# Designing a minibinder for a MarR family transcriptional regulator

Target, a MarR family transcriptional regulator from Pseudomonadota: MDQDPLAFRLFNEIGIISQLSAAIMTRVLPHGLSMAQFGVLNHFVRLGGERTPAKLANAFQVTRGAMTNTLTRLEAQGFVSLRADPDDGRGKIVQITDAGRQAREDALAVLMHEVAKLDGKVNWADIEEMLPKLEALRKILDEERFKAD

Starting binder: MDEESELEKIAREIAEDFYEEYKKYAKKKGKKVDKLAALGMALFYLAFLNIPKAIKEEEKESKK

Modelled complex:
């Protein structure tokens, strides 16, 4: 009777694939880490040193309250430490612990093993055929974004 | 305008760290670093662009 709208099916699949990446991450992270907690830990490992909740909130484009909640959960697990350090004008200071560094290393190892499970399951010829078509669609959407009417 | 936002940089850095971890795994197993490593990098980049949503949802869950 009615056929499924092709454009809906395509963009629905794209959206589902994006969501599946996040869901796989959430399901497999070790130590009870959430995706939010792992992201913050990895950011700390990259930065080195100390950060304030305000700077972290800005970097992750969230409110200070939301970031403080994630940091408090990390502190409760011993993965970061929070302390009131500076005299005036500065808030709390956050630092990753050795346990936090180890938890981040463990998470990366688990994520690597999850990707390794796809070995032999991906048809790379199919991906090569899809790529230029997706790129063409993206270019059309880019051009429409700049139209003034 | 800037090519890469701070969030995009964070997501890219996580993806790069995954790629480096995969290289260590491949070396230990005598495997080549290949398209599978790049696929993993891409999948996790996409996942981590959603970190702000995950942080916000985590805050809502703490209200119990």
């Amino acid at each position: 009777m009615d056929q499924d709208p092709l454009a809906f099916r395509l963009f629905n699949e794209i959206g589902i694939i994006s969501q599946l990446s996040a869901a796989i991450m959430t399901r497999v992270l070790p130590h009870g880490l959430s995706m939010a907690q792992f992201g913050v830990l990895n950011h700390f490992v990259r930065l080195g040193g100390e950060r304030t909740p305000a700077k972290l909130a800005n970097a992750f484009q969230v409110t200070r309250g939301a970031m403080t909640n994630t940091l408090t959960r990390l502190e409760a697990q011993g993965f970061v430490s929070l302390r009131a350090d500076p005299d005036d004008g500065r808030g709390k200071i956050v630092q990753i612990t050795d346990a936090g560094r180890q938890a981040r290393e463990d998470a990366l190892a688990v994520l690597m093993h999850e990707v390794a499970k796809l070995d032999g399951k991906v048809n790379w010829a199919d991906i090569e055929e899809m790529l230029p078509k997706l790129e063409a669609l993206r270019k059309i959407l880019d051009e429409e974004r700049f139209k003034a009417d | 305008m800037d090519e890469e936002s701070e969030l995009e940089k964070i997501a890219r850095e996580i993806a790069e760290d995954f790629y480096e971890e995969y290289k260590k795994y491949a070396k230990k197993k005598g495997k080549k670093v290949d398209k599978l490593a790049a696929l993993g990098m891409a999948l996790f980049y996409l996942a981590f662009l959603n970190i702000p949503k995950a942080i916000k949802e985590e805050e809502k869950e703490s209200k119990k």

All structures and binding outcomes here are computed predictions, not measurements.

## Contacts along both binder helices

What happens when the starting binder takes D17E, L36R and F44Y? Predicted affinity is lower. The longer E17 keeps salt bridges to target R46 and R104 but loses the hydrogen bond to target N42. R36 trades packing on target V115 and L118 for a salt bridge to D119, and Y44 retains only target L111. Polar groups may suit this greasy surface poorly.

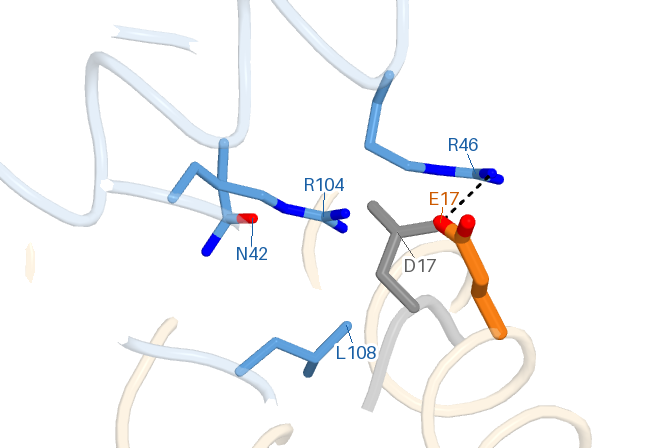
D17E beside target N42, R46, R104 and L108, with the old side chain gray, the new one orange and target residues blue. Each close-up shows one of several predicted models, with close polar atoms joined by dashes; only those that persist from model to model count as bonds in the text.

How does a mutant with D17L, K35N and I55H compare? It is less likely to bind, by the model. Leucine cannot replace D17's polar bonds, and N35 loses the salt bridge to target E128. H55 gains a hydrogen bond to target T70 but leaves F60 and A66. The lost charge pairs are a plausible cost.

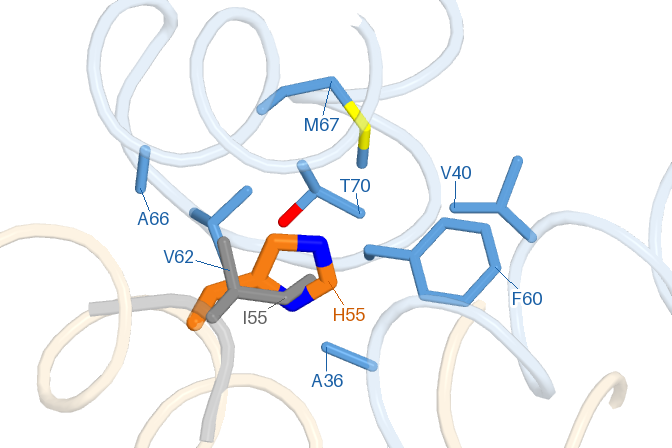
I55H among target A36, V40, F60, V62, A66, M67 and T70.

What do P52F and E59I do together? They are predicted to weaken binding greatly. F52 packs on target A36 and F60, which proline hardly reached, while I59 leaves target A66 and N69 for T63. Contacts on the binder's first helix also disappear, suggesting a shifted fit.

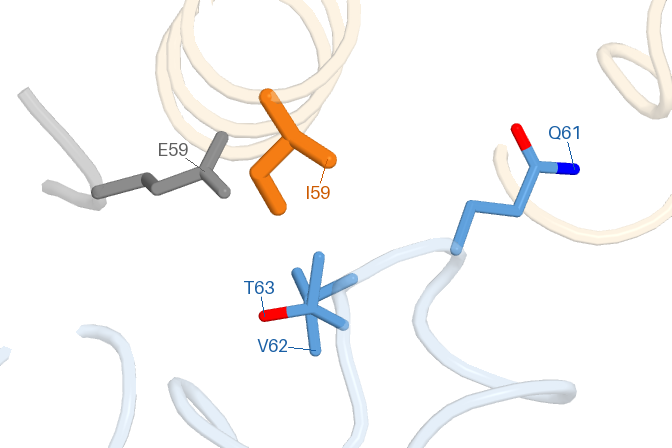
E59I near target Q61, V62 and T63, with the old binder laid onto the new pose.

What about Y25L, A47E and N50E? Predicted affinity falls. L25 loses tyrosine's contact with target M112, and E50 finds no lasting partner. E47 adds contact with target M25 and a hydrogen bond to the backbone of A22, but holding a charge against this largely nonpolar spot may be costly.

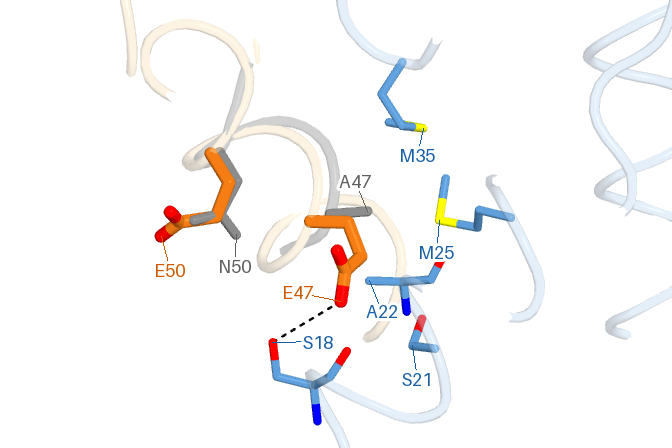
A47E and N50E near target S18, S21, A22, M25 and M35.

## The second helix and its neighbors

How do L36F, L43F and E58L fare? The model makes this mutant less likely to bind. F36 exchanges target V115 for W124, and F43 gains packing on target S21, I24, M25 and V115. However, L58 gives up glutamate's hydrogen bonds to target S34, Q37 and T70 and its salt bridge to R73, which probably outweighs the added packing.

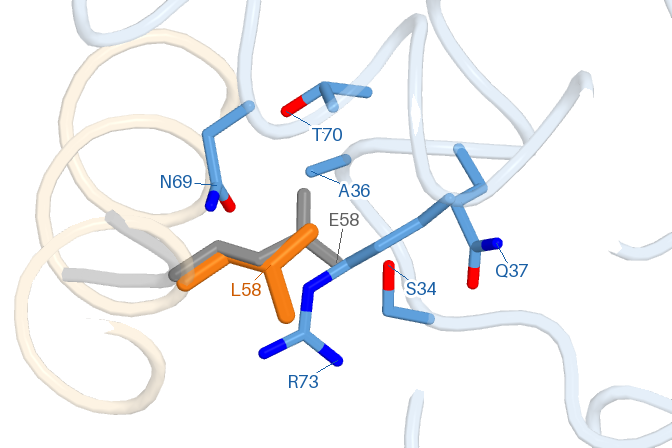
E58L beside target S34, A36, Q37, N69, T70 and R73.

What follows from E3D, I55F and K64Q? Predicted affinity is higher, and this mutant replaces the start as the working design. F55 keeps isoleucine's contacts with target A36, F60, V62, A66 and M67 and adds V40 and T70, as though the larger ring fills the pocket better. Binder positions 3 and 64 make no stable contact before or after, so F55 is the likeliest cause, though it is not tested alone.

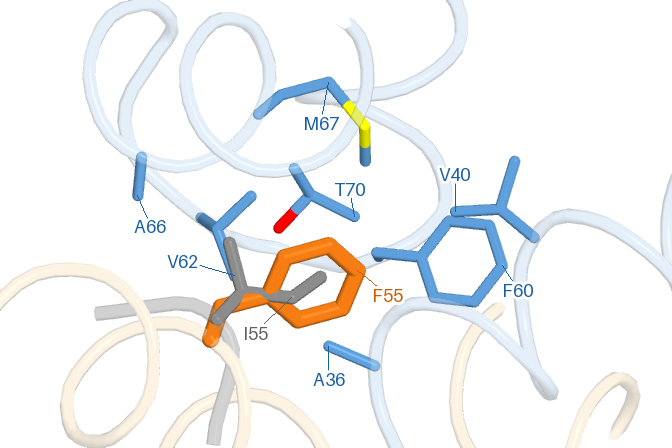
I55F among target A36, V40, F60, V62, A66, M67 and T70.

How does the working design respond to L7F, L39K and E59I? It becomes far less likely to bind, by the model. K39 abandons packing on target L118 and W124 for a salt bridge to D119 and a hydrogen bond to the backbone of V122. F7 loses target F60, while I59 keeps target A66 and N69. Lost hydrophobic packing may matter, but E59I recurs from another large decline and is also suspect.

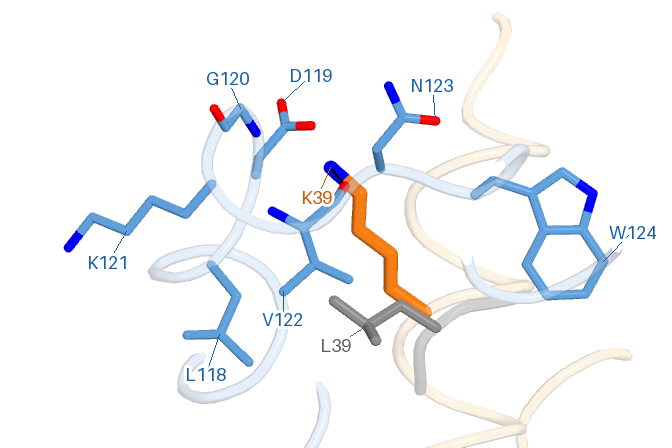
L39K beside the target stretch from L118 to W124.

What is the effect of L36W, L39W and A54K? Predicted affinity drops sharply. Both tryptophans reach target V115 and W124, but neither keeps leucine's contact with L118. K54 moves from target A36 to M35. The rings may be too bulky, or the lysine poorly placed among nonpolar groups.

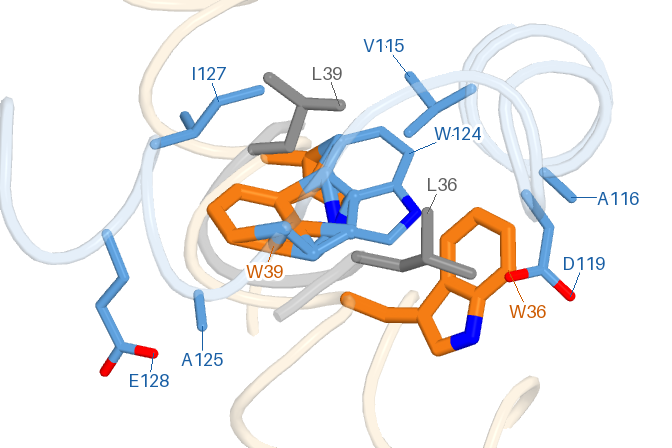
L36W and L39W near target V115, A116, D119, W124 and I127.

## Charged positions and nearby packing

What do E21A and E58D bring? They are predicted to strengthen binding, and both join the working design. A21 gives up packing on target M112 but removes a negative charge near target E105. The shorter D58 loses target Q37 yet keeps hydrogen bonds to S34 and T70 and the salt bridge to R73. Reduced repulsion or a snugger polar fit could explain the gain.

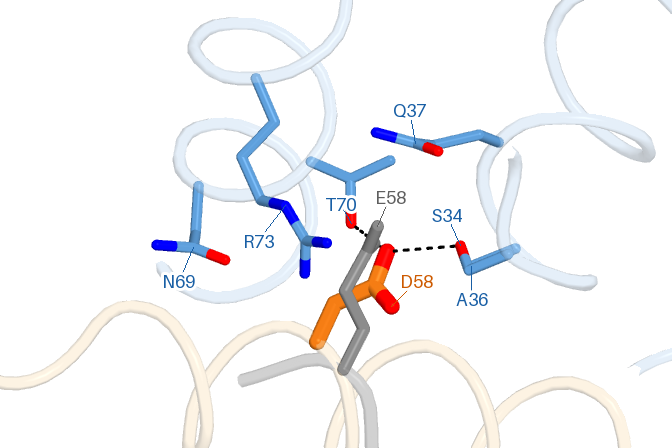
E58D beside target S34, A36, Q37, N69, T70 and R73.

Where do L7E, I10D and E61Q lead? The mutant is much less likely to bind, by the model. E7 still touches target Q61, but D10 loses isoleucine's packing on target F60, and neutral Q61 on the binder loses the salt bridge to target R73. An aspartate is probably a poor cover for the aromatic ring.

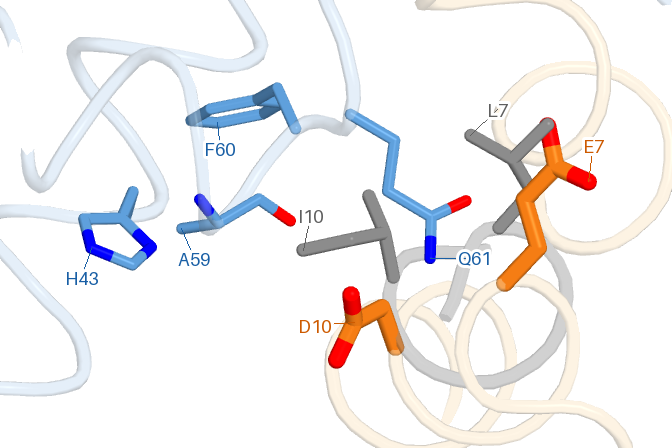
I10D and L7E near target H43, A59, F60 and Q61.

What changes with E13F and I51L? Predicted affinity is lower. F13 keeps its packing and backbone hydrogen bond with target R46 but cannot form glutamate's salt bridge. L51 rests on target F60 as isoleucine did, making the lost charge pair the more apparent cost.

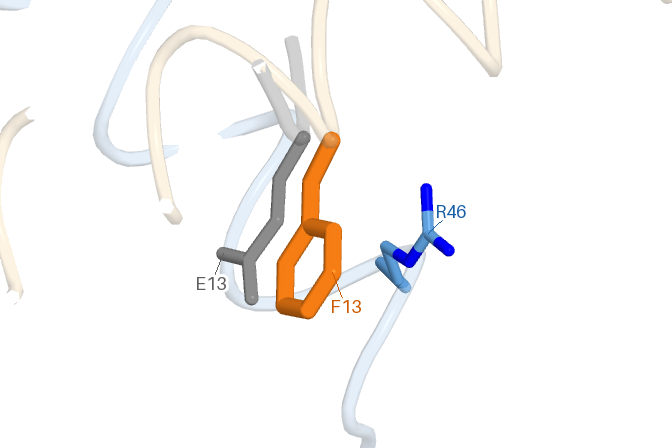
E13F beside target R46.

How does the combination A21E, G40L and D58E perform? It is predicted to weaken binding. E21 again sits near the like charge of target E105, E58 regains target Q37, and L40 packs on target V115, which glycine only grazed. The result fits the earlier preference for A21 and D58, although G40L could also contribute.

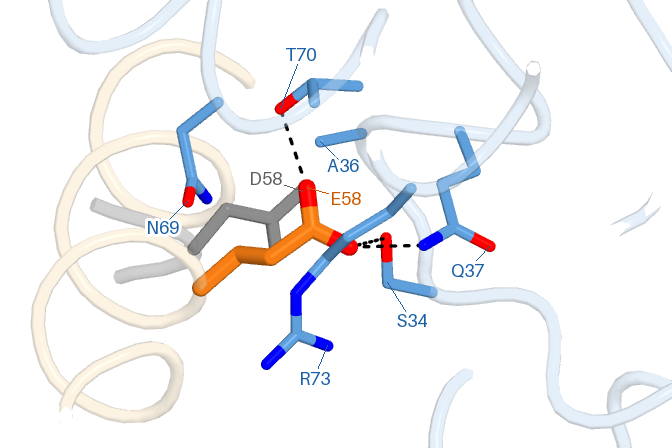
D58E beside target S34, A36, Q37, N69, T70 and R73.

## Side chains facing the target's helices

What results from Y25E, F44I and I51L? This mutant is more likely to bind, by the model, and becomes the working design. E25 still touches target M112, and L51 still touches target F60. I44 keeps target M25 but gives up F38 and L111, while binder F18 gains target L108 and binder N50 gains target A22. A smaller residue at 44 may let the helices settle, but the contacts do not clearly explain the gain.

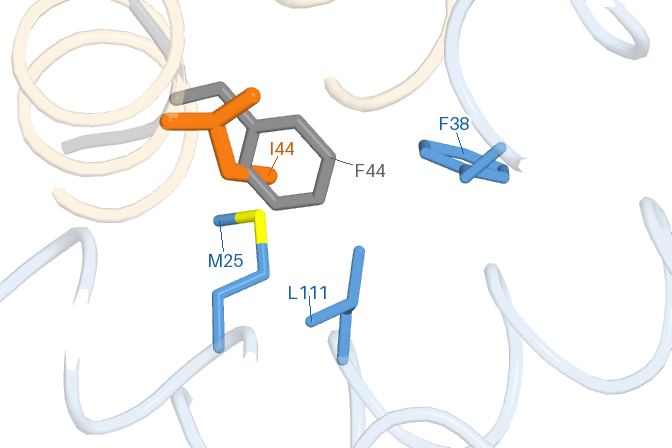
F44I beside target M25, F38 and L111.

How are I10Y and E13D received? Predicted affinity is much lower. Y10 leaves target F60 to hydrogen-bond with H43, whereas D13 keeps the same kinds of contact with target R46 as glutamate. As with I10D, losing the packing on target F60 is a plausible cause.

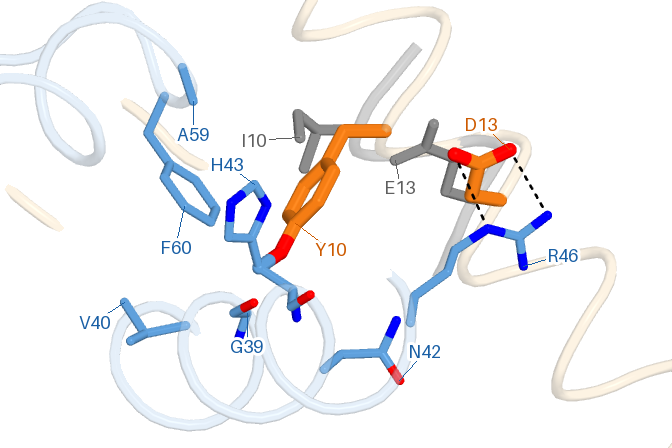
I10Y and E13D near target N42, H43, R46, A59 and F60.

What comes of A54F and E61F? Predicted affinity is about the same, and neither mutation is kept. F54 extends alanine's contact with target A36 to A22 and M35, while F61 loses the salt bridge to target R73. The effects may cancel, or both may be small.

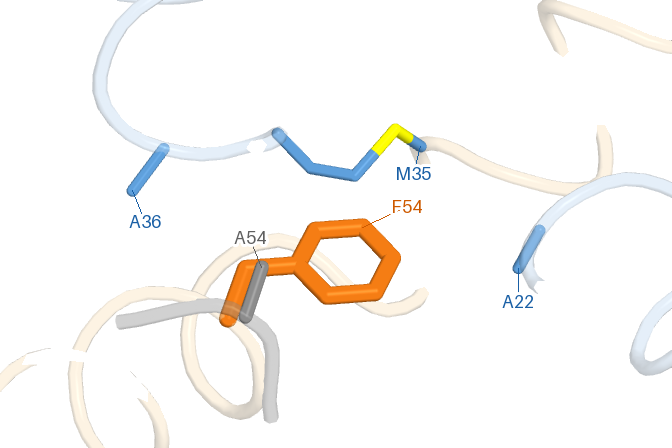
A54F beside target A22, M35 and A36.

What happens with I14R, A47Q and E61K? They are predicted to weaken binding severely. R14 leaves target N42 and hydrogen-bonds to H43, but brings its positive charge close to target R46. Q47 trades target S21 for M35, and K61 loses the pairing with target R73. Positive charges probably fit badly near these arginines.

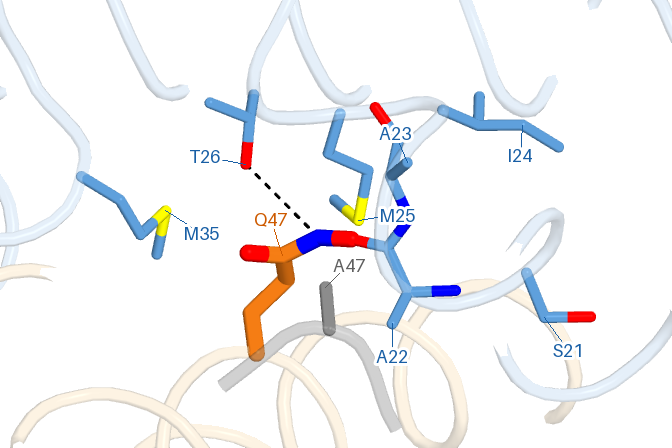
A47Q among target S21, A22, M25 and M35.

## What this target wants from a binder

The best design carries E3D, E21A, Y25E, F44I, I51L, I55F, E58D and K64Q, and its predicted affinity is far higher than the start's.

Final binder: MDDESELEKIAREIAEDFYEAYKKEAKKKGKKVDKLAALGMALIYLAFLNLPKAFKEDEKESKQ

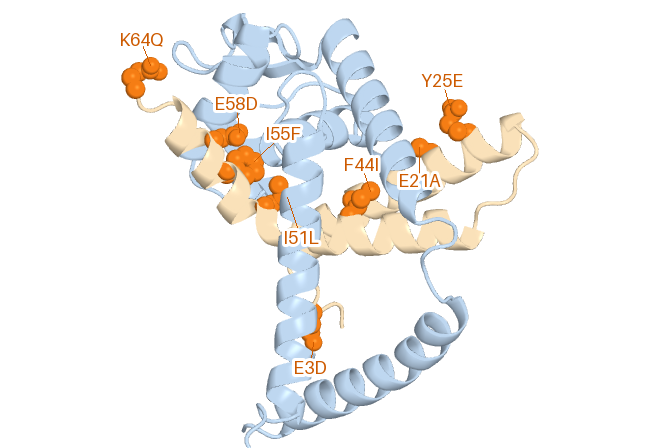
The final complex, with the target pale blue, the binder pale orange and side chains that differ from the start as orange spheres.

Because mutations come in groups, preferences at single positions remain inferences. The predictions favor a hydrophobic core: binder F55 in the pocket around target V40, F60 and M67, with binder I10 and L51 also on target F60. Binder F18, Y22, L36 and L39 cover the patch running from target L108 to W124, while binder I44, F48 and a small A47 meet target M25.

Around that core, the predictions favor acidic side chains facing arginines: binder E13, E16 and D17 at target R46, and binder D58 near target R73, where it also hydrogen-bonds to target S34 and T70. Binder E59 is worth retaining, since both mutants with isoleucine there have much lower predicted affinity.

They disfavor an acid at binder position 21, near target E105, and positive charge near target R46. Also best avoided are nonpolar replacements at binder positions 13, 17 and 58, charged or very bulky residues at 36 and 39, and substitutions that pull position 10 off target F60.